# Side-chain swaps in a minibinder against a lipocalin-like protein

The target was a lipocalin-like domain-containing protein from Pseudomonadota.

Target sequence: MGDLAVQASDLIGEWKLDDFIVHRENGEAFHWPGEQSGTLIYTASGYVSVAQNRQPLANPSPEDAQRVSNFYTGRWRLGEEAGVVYHTALQSNVPAVIGQTMRREVEKLPDGRLKLSGQGLKESVTLIWSRLG

Starting binder sequence: SNGYTWTEIMELFAIDVLKAVEEGEKKKSKQLAIDQIQDLVKEFKEEFKDSPFPQVGSALQFFGDASISMVKNGEDKEDVEWFFYTALFN

Backbone model:
């Protein structure tokens, strides 16, 4: 049944990063420490934008800036499977991901926040987002 | 191996790179981590040379080079992990 599945209208809007979690192979949840900031935007026309920083360096170099910043923009679409959204990166500060389609499992939490997860073979990553405004 | 997606290949690579970084930290040898990452790039390029994804080799090289640069700059396993996991899963 898909009547509680995430709809496009549930995603469209602007979201603030609340948590960045790695689910270890042994089942442990590792919450990234320190200050994290991020914005996720889904538009009705099918664009997604995500940017994330962690605490900036005191005296960053170009190589250091890469290690505290990640962003991409691109296209999004809901998958045919319930609870799946695909992001295809078009611009990024990590060139290797440009043109790649990334699969995310998406869930509405009871408190209205959005849970987006990337599943790997060994580990998974979950980002928790709260709606801006 | 032929069943792995681009993302799965990069995740497997990331896990092995992180092990190399951690071992280098444990043995207090940046050069050990660098050598192991260089070997991993070569090994993964060979393992996935017939992948249907045309940019696997260049992506492996990019992530390997970035990791080596981070090790040379004194970045630790957490720094390298954040880089990989945001790139793959953000």

All structures and binding outcomes here were predicted by computation, not measured.

## Trial 1: aspartate in place of Glu81

Glu81, on binder helix 4, formed a salt bridge with target Arg24 and rested against Trp32, close to the target's negatively charged Glu123. Shortening it to aspartate was expected to enhance affinity, and the variant became the incumbent. Asp81 kept both contacts without approaching Glu123, so it probably preserved the attraction while easing a repulsion. Binder Glu78 and Tyr85 also gained interactions with target Trp32.

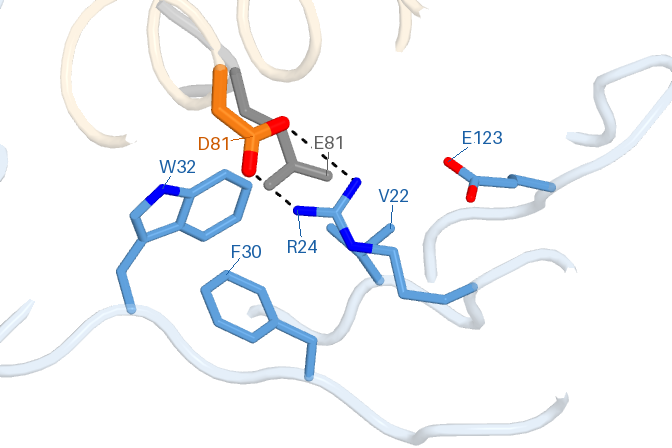
Aspartate (orange) in place of Glu81 (gray), with target residues including Arg24, Trp32 and Glu123 in blue. Only one of the repeated predictions is pictured each time, with dashes for its possible hydrogen bonds; only those that persist from model to model count as bonds in the text.

## Trial 2: tryptophan in place of Ala87

The methyl group of Ala87, on helix 4, lay against target Val94. Tryptophan here was expected to reduce affinity sharply. It reached target Asn70, Asn93 and Val97 as well, but binder helix 1 lost contacts with target Ala96 and Lys122. The large ring may have wedged the binder out of its seat.

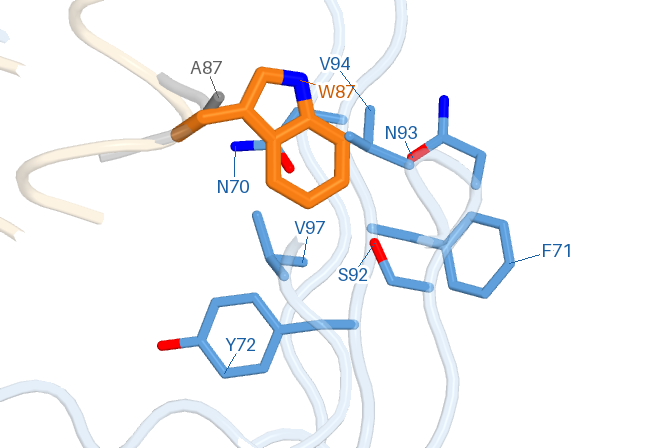
Tryptophan in place of Ala87, with target Asn70, Asn93, Val94 and Val97.

## Trial 3: methionine in place of Phe83

Phe83, on helix 4, only grazed target Gln66 and Val94. With methionine, a large reduction in affinity was predicted. Met83 found no lasting partner on the target, and binder Glu78 lost its salt bridge to target Arg54. The phenyl ring perhaps helped position helix 4, a role that its light target contacts would not reveal.

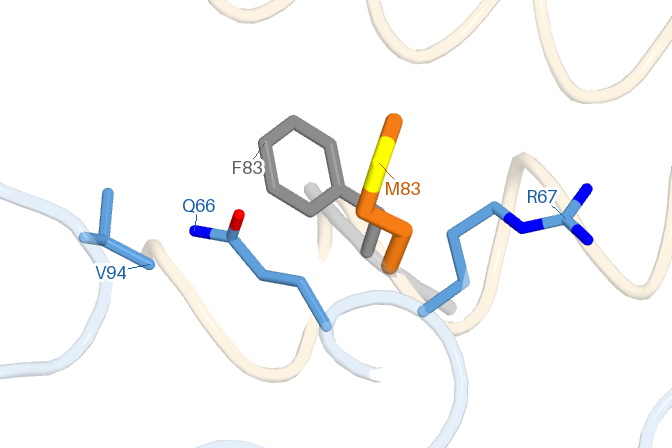
Methionine in place of Phe83, with target Gln66, Arg67 and Val94.

## Trial 4: tryptophan in place of Glu11, alanine in place of Glu78

Glu11, on helix 1, hydrogen-bonded to the backbone of the target loop from Leu121 to Glu123. Glu78, on helix 4, touched target Trp32 and Pro33 and paired with Arg54. Together the swaps were expected to reduce affinity.

Trp11 still lay along the loop and bonded to target Glu123, but did not reproduce the glutamate's hold on the backbone. Ala78 retained only a backbone hydrogen bond to target Trp32. Either loss could have been responsible.

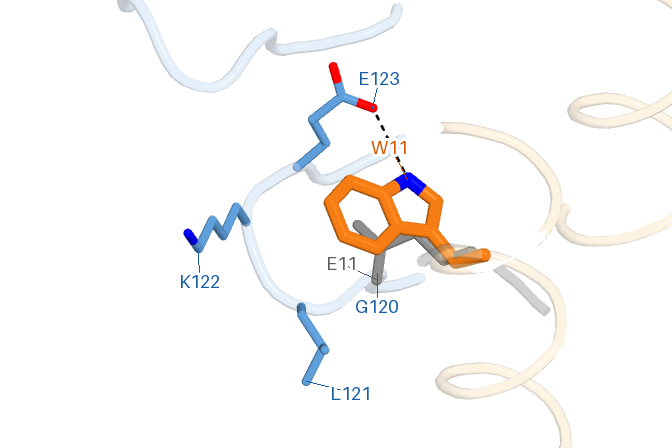
Tryptophan in place of Glu11, with the target loop from Gly120 to Glu123.

## Trial 5: glycine in place of Ala66

Ala66, on binder helix 3, just brushed target Gln66. Removing its methyl group was expected to reduce affinity greatly. Gly66 made only glancing contact with target Arg67, while binder Glu78 and Asp79 lost their salt bridges to target Arg54 and Arg67, respectively. Glycine tends to destabilize helices, so it may have loosened the support for these acidic residues.

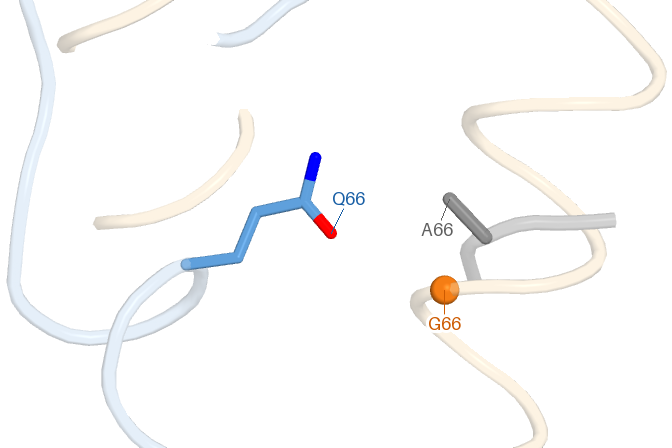
Glycine in place of binder Ala66, with target Gln66.

## Trial 6: tyrosine in place of Thr86, asparagine in place of Phe89

On helix 4, Thr86 touched target Phe20 and Asn70. Phe89 covered target Gly118, Gly120 and Val125, and its backbone bonded to Arg104. Predicted affinity was much reduced by the pair.

The binder shifted on the target, with Tyr86 extending to target Trp32, Gln52 and Arg54, and Asn89 keeping only Val125. Added bulk at 86 and lost hydrophobic surface at 89 were both plausible causes.

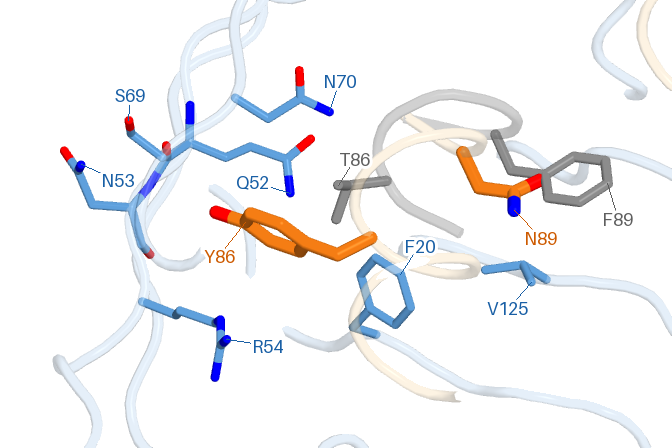
Tyrosine in place of Thr86 and asparagine in place of Phe89, with target Phe20, Gln52, Asn70 and Val125.

## Trial 7: leucine in place of Ala87

This swap put a branched aliphatic chain where Ala87 met target Val94. The expected result was a steep reduction in affinity. Leu87 added contact with target Asn70, but helix 1 lost contacts with target Lys122, and binder Phe62 left target Pro95. Taken with the tryptophan trial, this suggested little spare room at position 87.

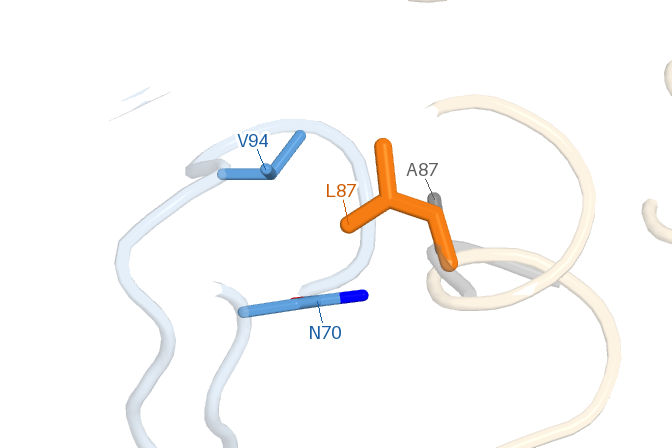
Leucine in place of Ala87, with target Asn70 and Val94.

## Trial 8: histidine in place of Glu75, threonine in place of Trp82

Glu75, in the loop before helix 4, leaned on target Arg67. Trp82, on that helix, nestled among target Trp32, Gln52 to Arg54 and Arg67 to Asn70, and hydrogen-bonded to Gln36. These swaps were expected to reduce affinity severely.

His75 bonded to target Asp64, while Thr82 reached only target Trp32 and Arg54. Emptying the tryptophan's pocket seemed the likelier cause, although neither swap was tested alone.

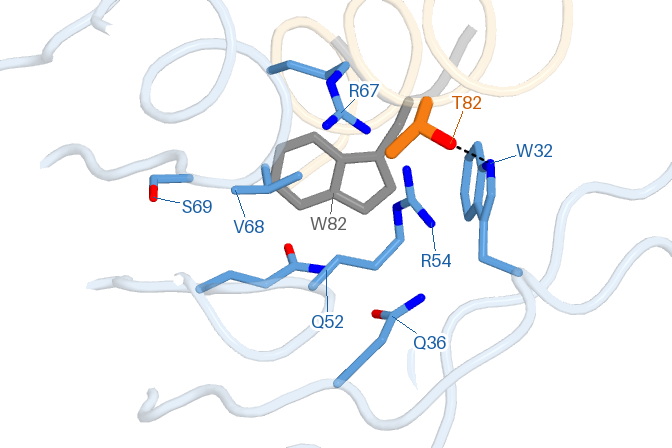
Threonine in place of Trp82, with target Trp32, Gln36, Gln52 and Arg54.

## Trial 9: valine in place of both Phe62 and Asp79

Phe62, on helix 3, covered target Val94, Pro95 and Ala96, while Asp79, on helix 4, formed salt bridges with target Arg54 and Arg67. Reduced affinity was predicted for the two valines. Val62 had no persistent target contact, and Val79 traded its salt bridges for contact with target Leu57. New hydrogen bonds from binder Ser69 and Asn73 apparently did not compensate.

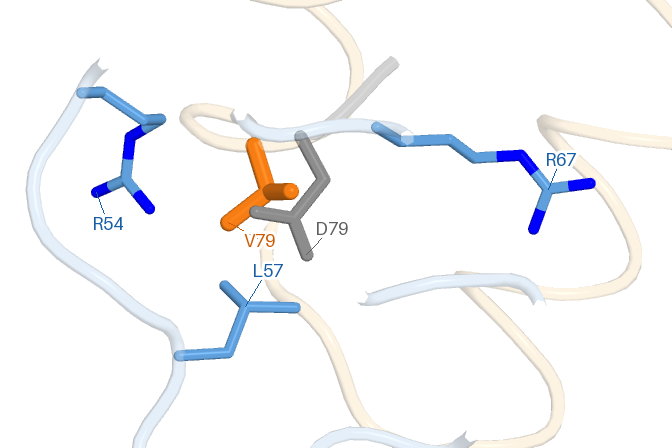
Valine in place of Asp79, with target Arg54, Leu57 and Arg67.

## Trial 10: isoleucine in place of Glu78, serine in place of Leu88

Glu78 engaged target Trp32, Pro33 and Arg54, and Leu88, farther along helix 4, bonded through its backbone to target Arg104. This combination was expected to reduce affinity by a wide margin.

Ile78 touched only target Pro33, and Ser88 lost the bond to Arg104. Isoleucine could not supply a salt bridge, and serine may have unsettled the helix end, but their effects could not be separated.

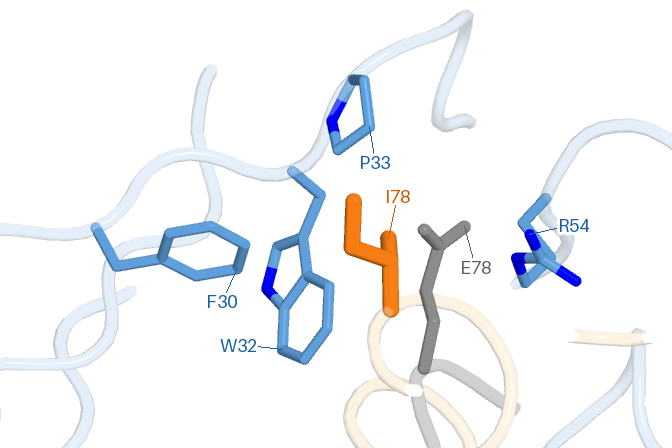
Isoleucine in place of Glu78, with target Trp32, Pro33 and Arg54.

## Trial 11: tryptophan in place of Asp79

Here a large neutral ring replaced the carboxylate that paired with target Arg54 and Arg67. Affinity was expected to stay about the same, and the incumbent kept Asp79. Trp79 spread over target Trp32, Pro33, Gly34, Arg54 and Gln55. That new packing probably offset the lost salt bridges, suggesting that charge was not essential at this position.

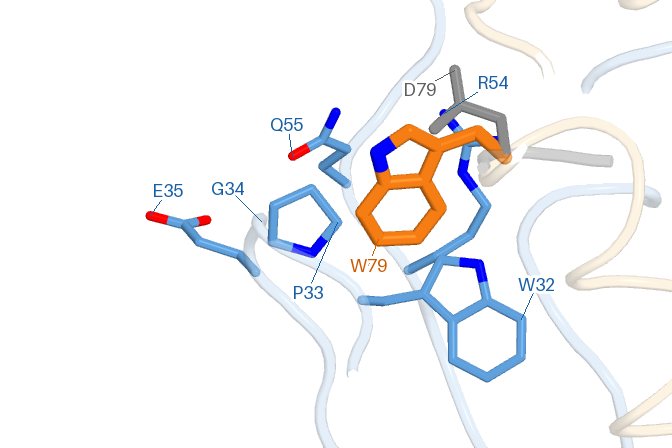
Tryptophan in place of Asp79, with the old binder laid onto the new pose beside target Trp32, Pro33, Arg54 and Gln55.

## Trial 12: proline in place of Ile15, tryptophan in place of Phe83

Ile15, on helix 1, rested on target Lys122, and Phe83 skimmed target Gln66 and Val94. The double swap greatly reduced predicted affinity.

Trp83 bonded to the backbone of target Gln66 and touched Arg67, Asn70 and Val94. However, Pro15 made no stable target contact, and binder Phe62 and Phe63 came away from target Ala96. Proline may have distorted helix 1, or tryptophan may have displaced helix 3.

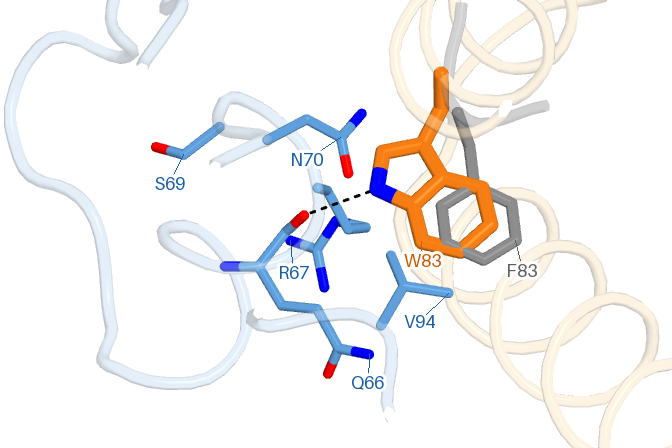
Tryptophan in place of Phe83, with target Gln66, Arg67, Asn70 and Val94.

## Trial 13: tyrosine in place of Glu11, glutamate in place of Trp82

Glu11 held the target backbone from Leu121 to Glu123, and Trp82 filled the pocket by target Trp32 and Gln36. Swapping both was expected to reduce affinity drastically. The variant could not be placed reliably on the target, so its contacts were unknown. A charge in the tryptophan's pocket would plausibly be costly, as would losing the bonds to the loop.

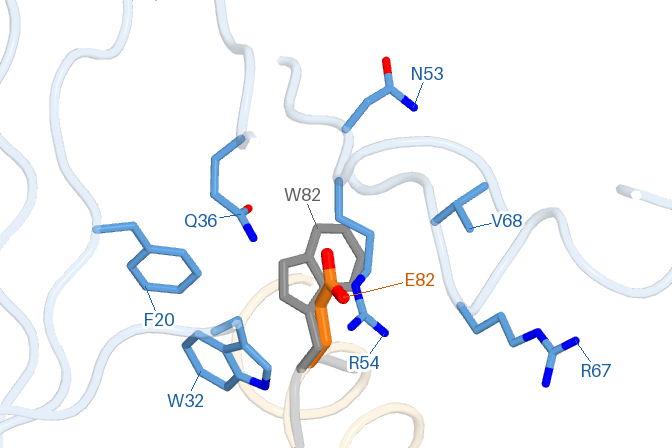
Glutamate in place of Trp82, with the variant laid onto the earlier design's pose beside target Phe20, Trp32, Gln36 and Arg54.

## Trial 14: leucine in place of Ile15, alanine in place of Glu75

Ile15 lay against target Lys122, and Glu75 against target Arg67. The pair was expected to enhance affinity, and both swaps joined Asp81 in the incumbent.

Leu15 kept the same partner, Ala75 only brushed Arg67, and binder Phe89 picked up target Gln119. These small differences did not clearly explain the gain. Leucine's greater preference for helices was one possibility, but neither swap could be credited alone.

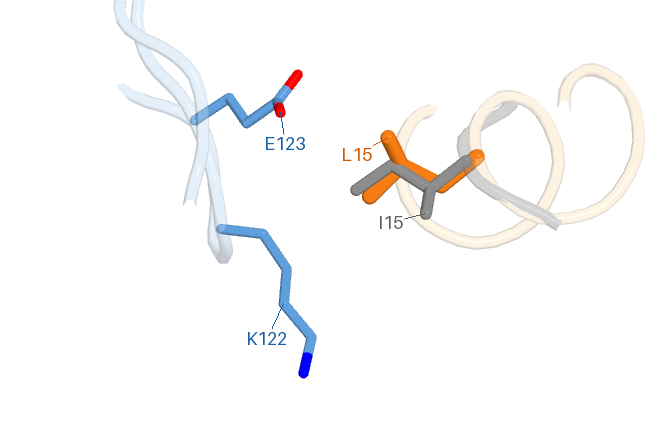
Leucine in place of Ile15, with target Lys122 and Glu123.

## Trial 15: tyrosine in place of Phe62, glutamate in place of Asp81

Phe62 sat over target Val94 to Ala96, and Asp81 engaged target Arg24 and Trp32. Essentially no change in affinity was expected, so the incumbent stood. Tyr62 covered the same patch, while Glu81 kept its partners but again approached target Glu123. Tyrosine may have offset that repulsion, or both effects may have been small in this background.

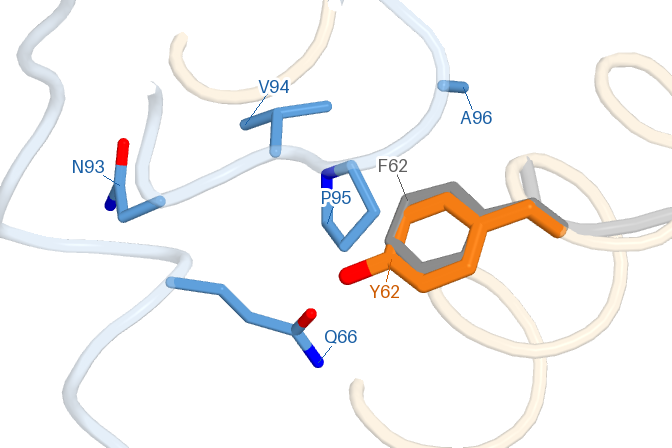
Tyrosine in place of Phe62, with target Val94, Pro95 and Ala96.

## Trial 16: threonine in place of Trp82, leucine in place of Phe83

Trp82 occupied its pocket, here including target Phe20, while Phe83 lightly touched target Gln66 and Val94. A large reduction in affinity was expected from these swaps. Thr82 hydrogen-bonded to target Arg54 and touched Trp32 but left most of the pocket, and Leu83 scarcely reached target Arg67. Lost aromatic packing at either position could have accounted for the result.

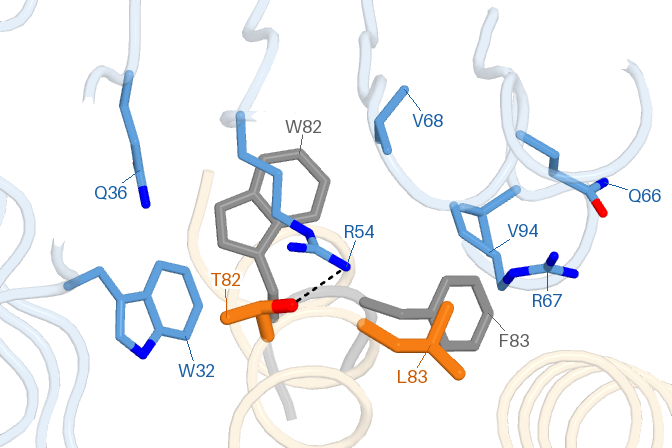
Threonine in place of Trp82 and leucine in place of Phe83, with target Trp32, Arg54, Gln66 and Arg67.

## Trial 17: aspartate in place of Phe53, tyrosine in place of Phe62

Phe53, in the loop before helix 3, had no consistent target contact, and Phe62 lay on target Val94 to Ala96. Enhanced affinity was predicted, and the incumbent took both swaps.

Asp53 hydrogen-bonded to target Gln100, and nearby binder Gln55 gained bonds to Gln100 and the backbone of target Ile98. Tyr62 kept the phenylalanine's contacts. The new polar network was a likely explanation, although Asp53 was never tested without Tyr62.

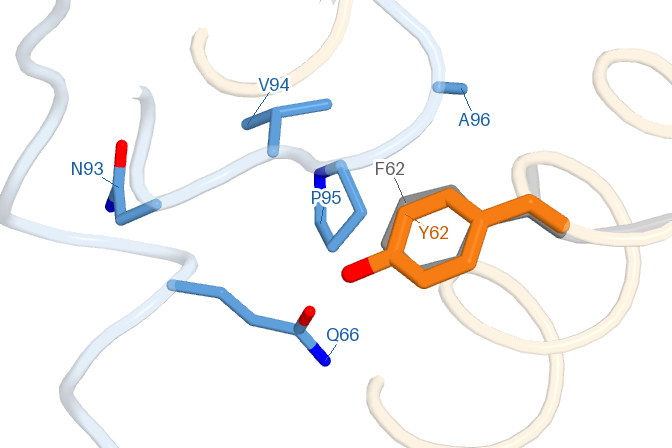
Tyrosine in place of Phe62, with target Gln66 and Asn93 to Ala96.

## The final design and what the predictions favored

The best design came from trial 17 and carried Leu15, Asp53, Tyr62, Ala75 and Asp81. Together these swaps were expected to enhance affinity greatly over the start, and the interface was modelled with confidence.

Final binder sequence: SNGYTWTEIMELFALDVLKAVEEGEKKKSKQLAIDQIQDLVKEFKEEFKDSPDPQVGSALQYFGDASISMVKNGADKEDVDWFFYTALFN

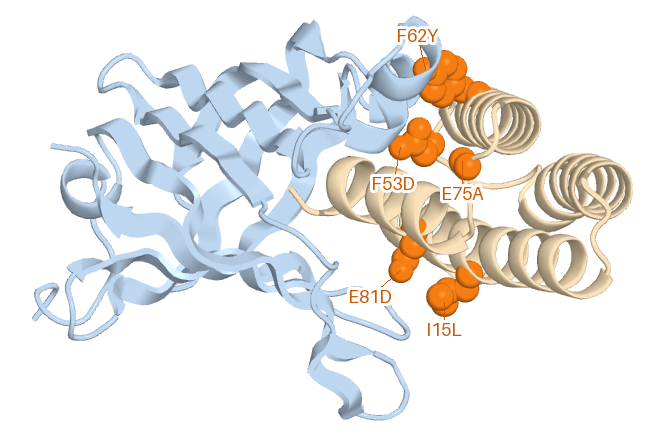
The final complex, with the target pale blue, the binder pale orange and side chains that differ from the start as orange spheres.

The predictions favored an interface built on binder helix 4. Trp82 filled the pocket around target Trp32 and Gln52, Tyr85 and Phe89 covered target Val125, and the binder's last residues hydrogen-bonded to target Asn70 and Arg104. Phenylalanine was preferred at 83 and a small side chain at 87. Acidic residues at 78, 79 and 81 matched target Arg54, Arg67 and Arg24, with the shorter aspartate favored at 81 and tryptophan tolerated at 79.

Around that core, the favored design held the target's Leu121 loop with Glu11 and Leu15, covered target Val94 to Ala96 with an aromatic ring at 62, and offered target Gln100 polar partners at 53 and 55.

The predictions argued most directly against bulk at 87, methionine at 83 and glycine at 66. Paired swaps also cautioned against giving up Trp82, Phe89, Glu11 or Glu78, or putting proline in helix 1. Larger side chains often gained local contacts while others were lost elsewhere, and the favored swaps were those that left the main anchors in place.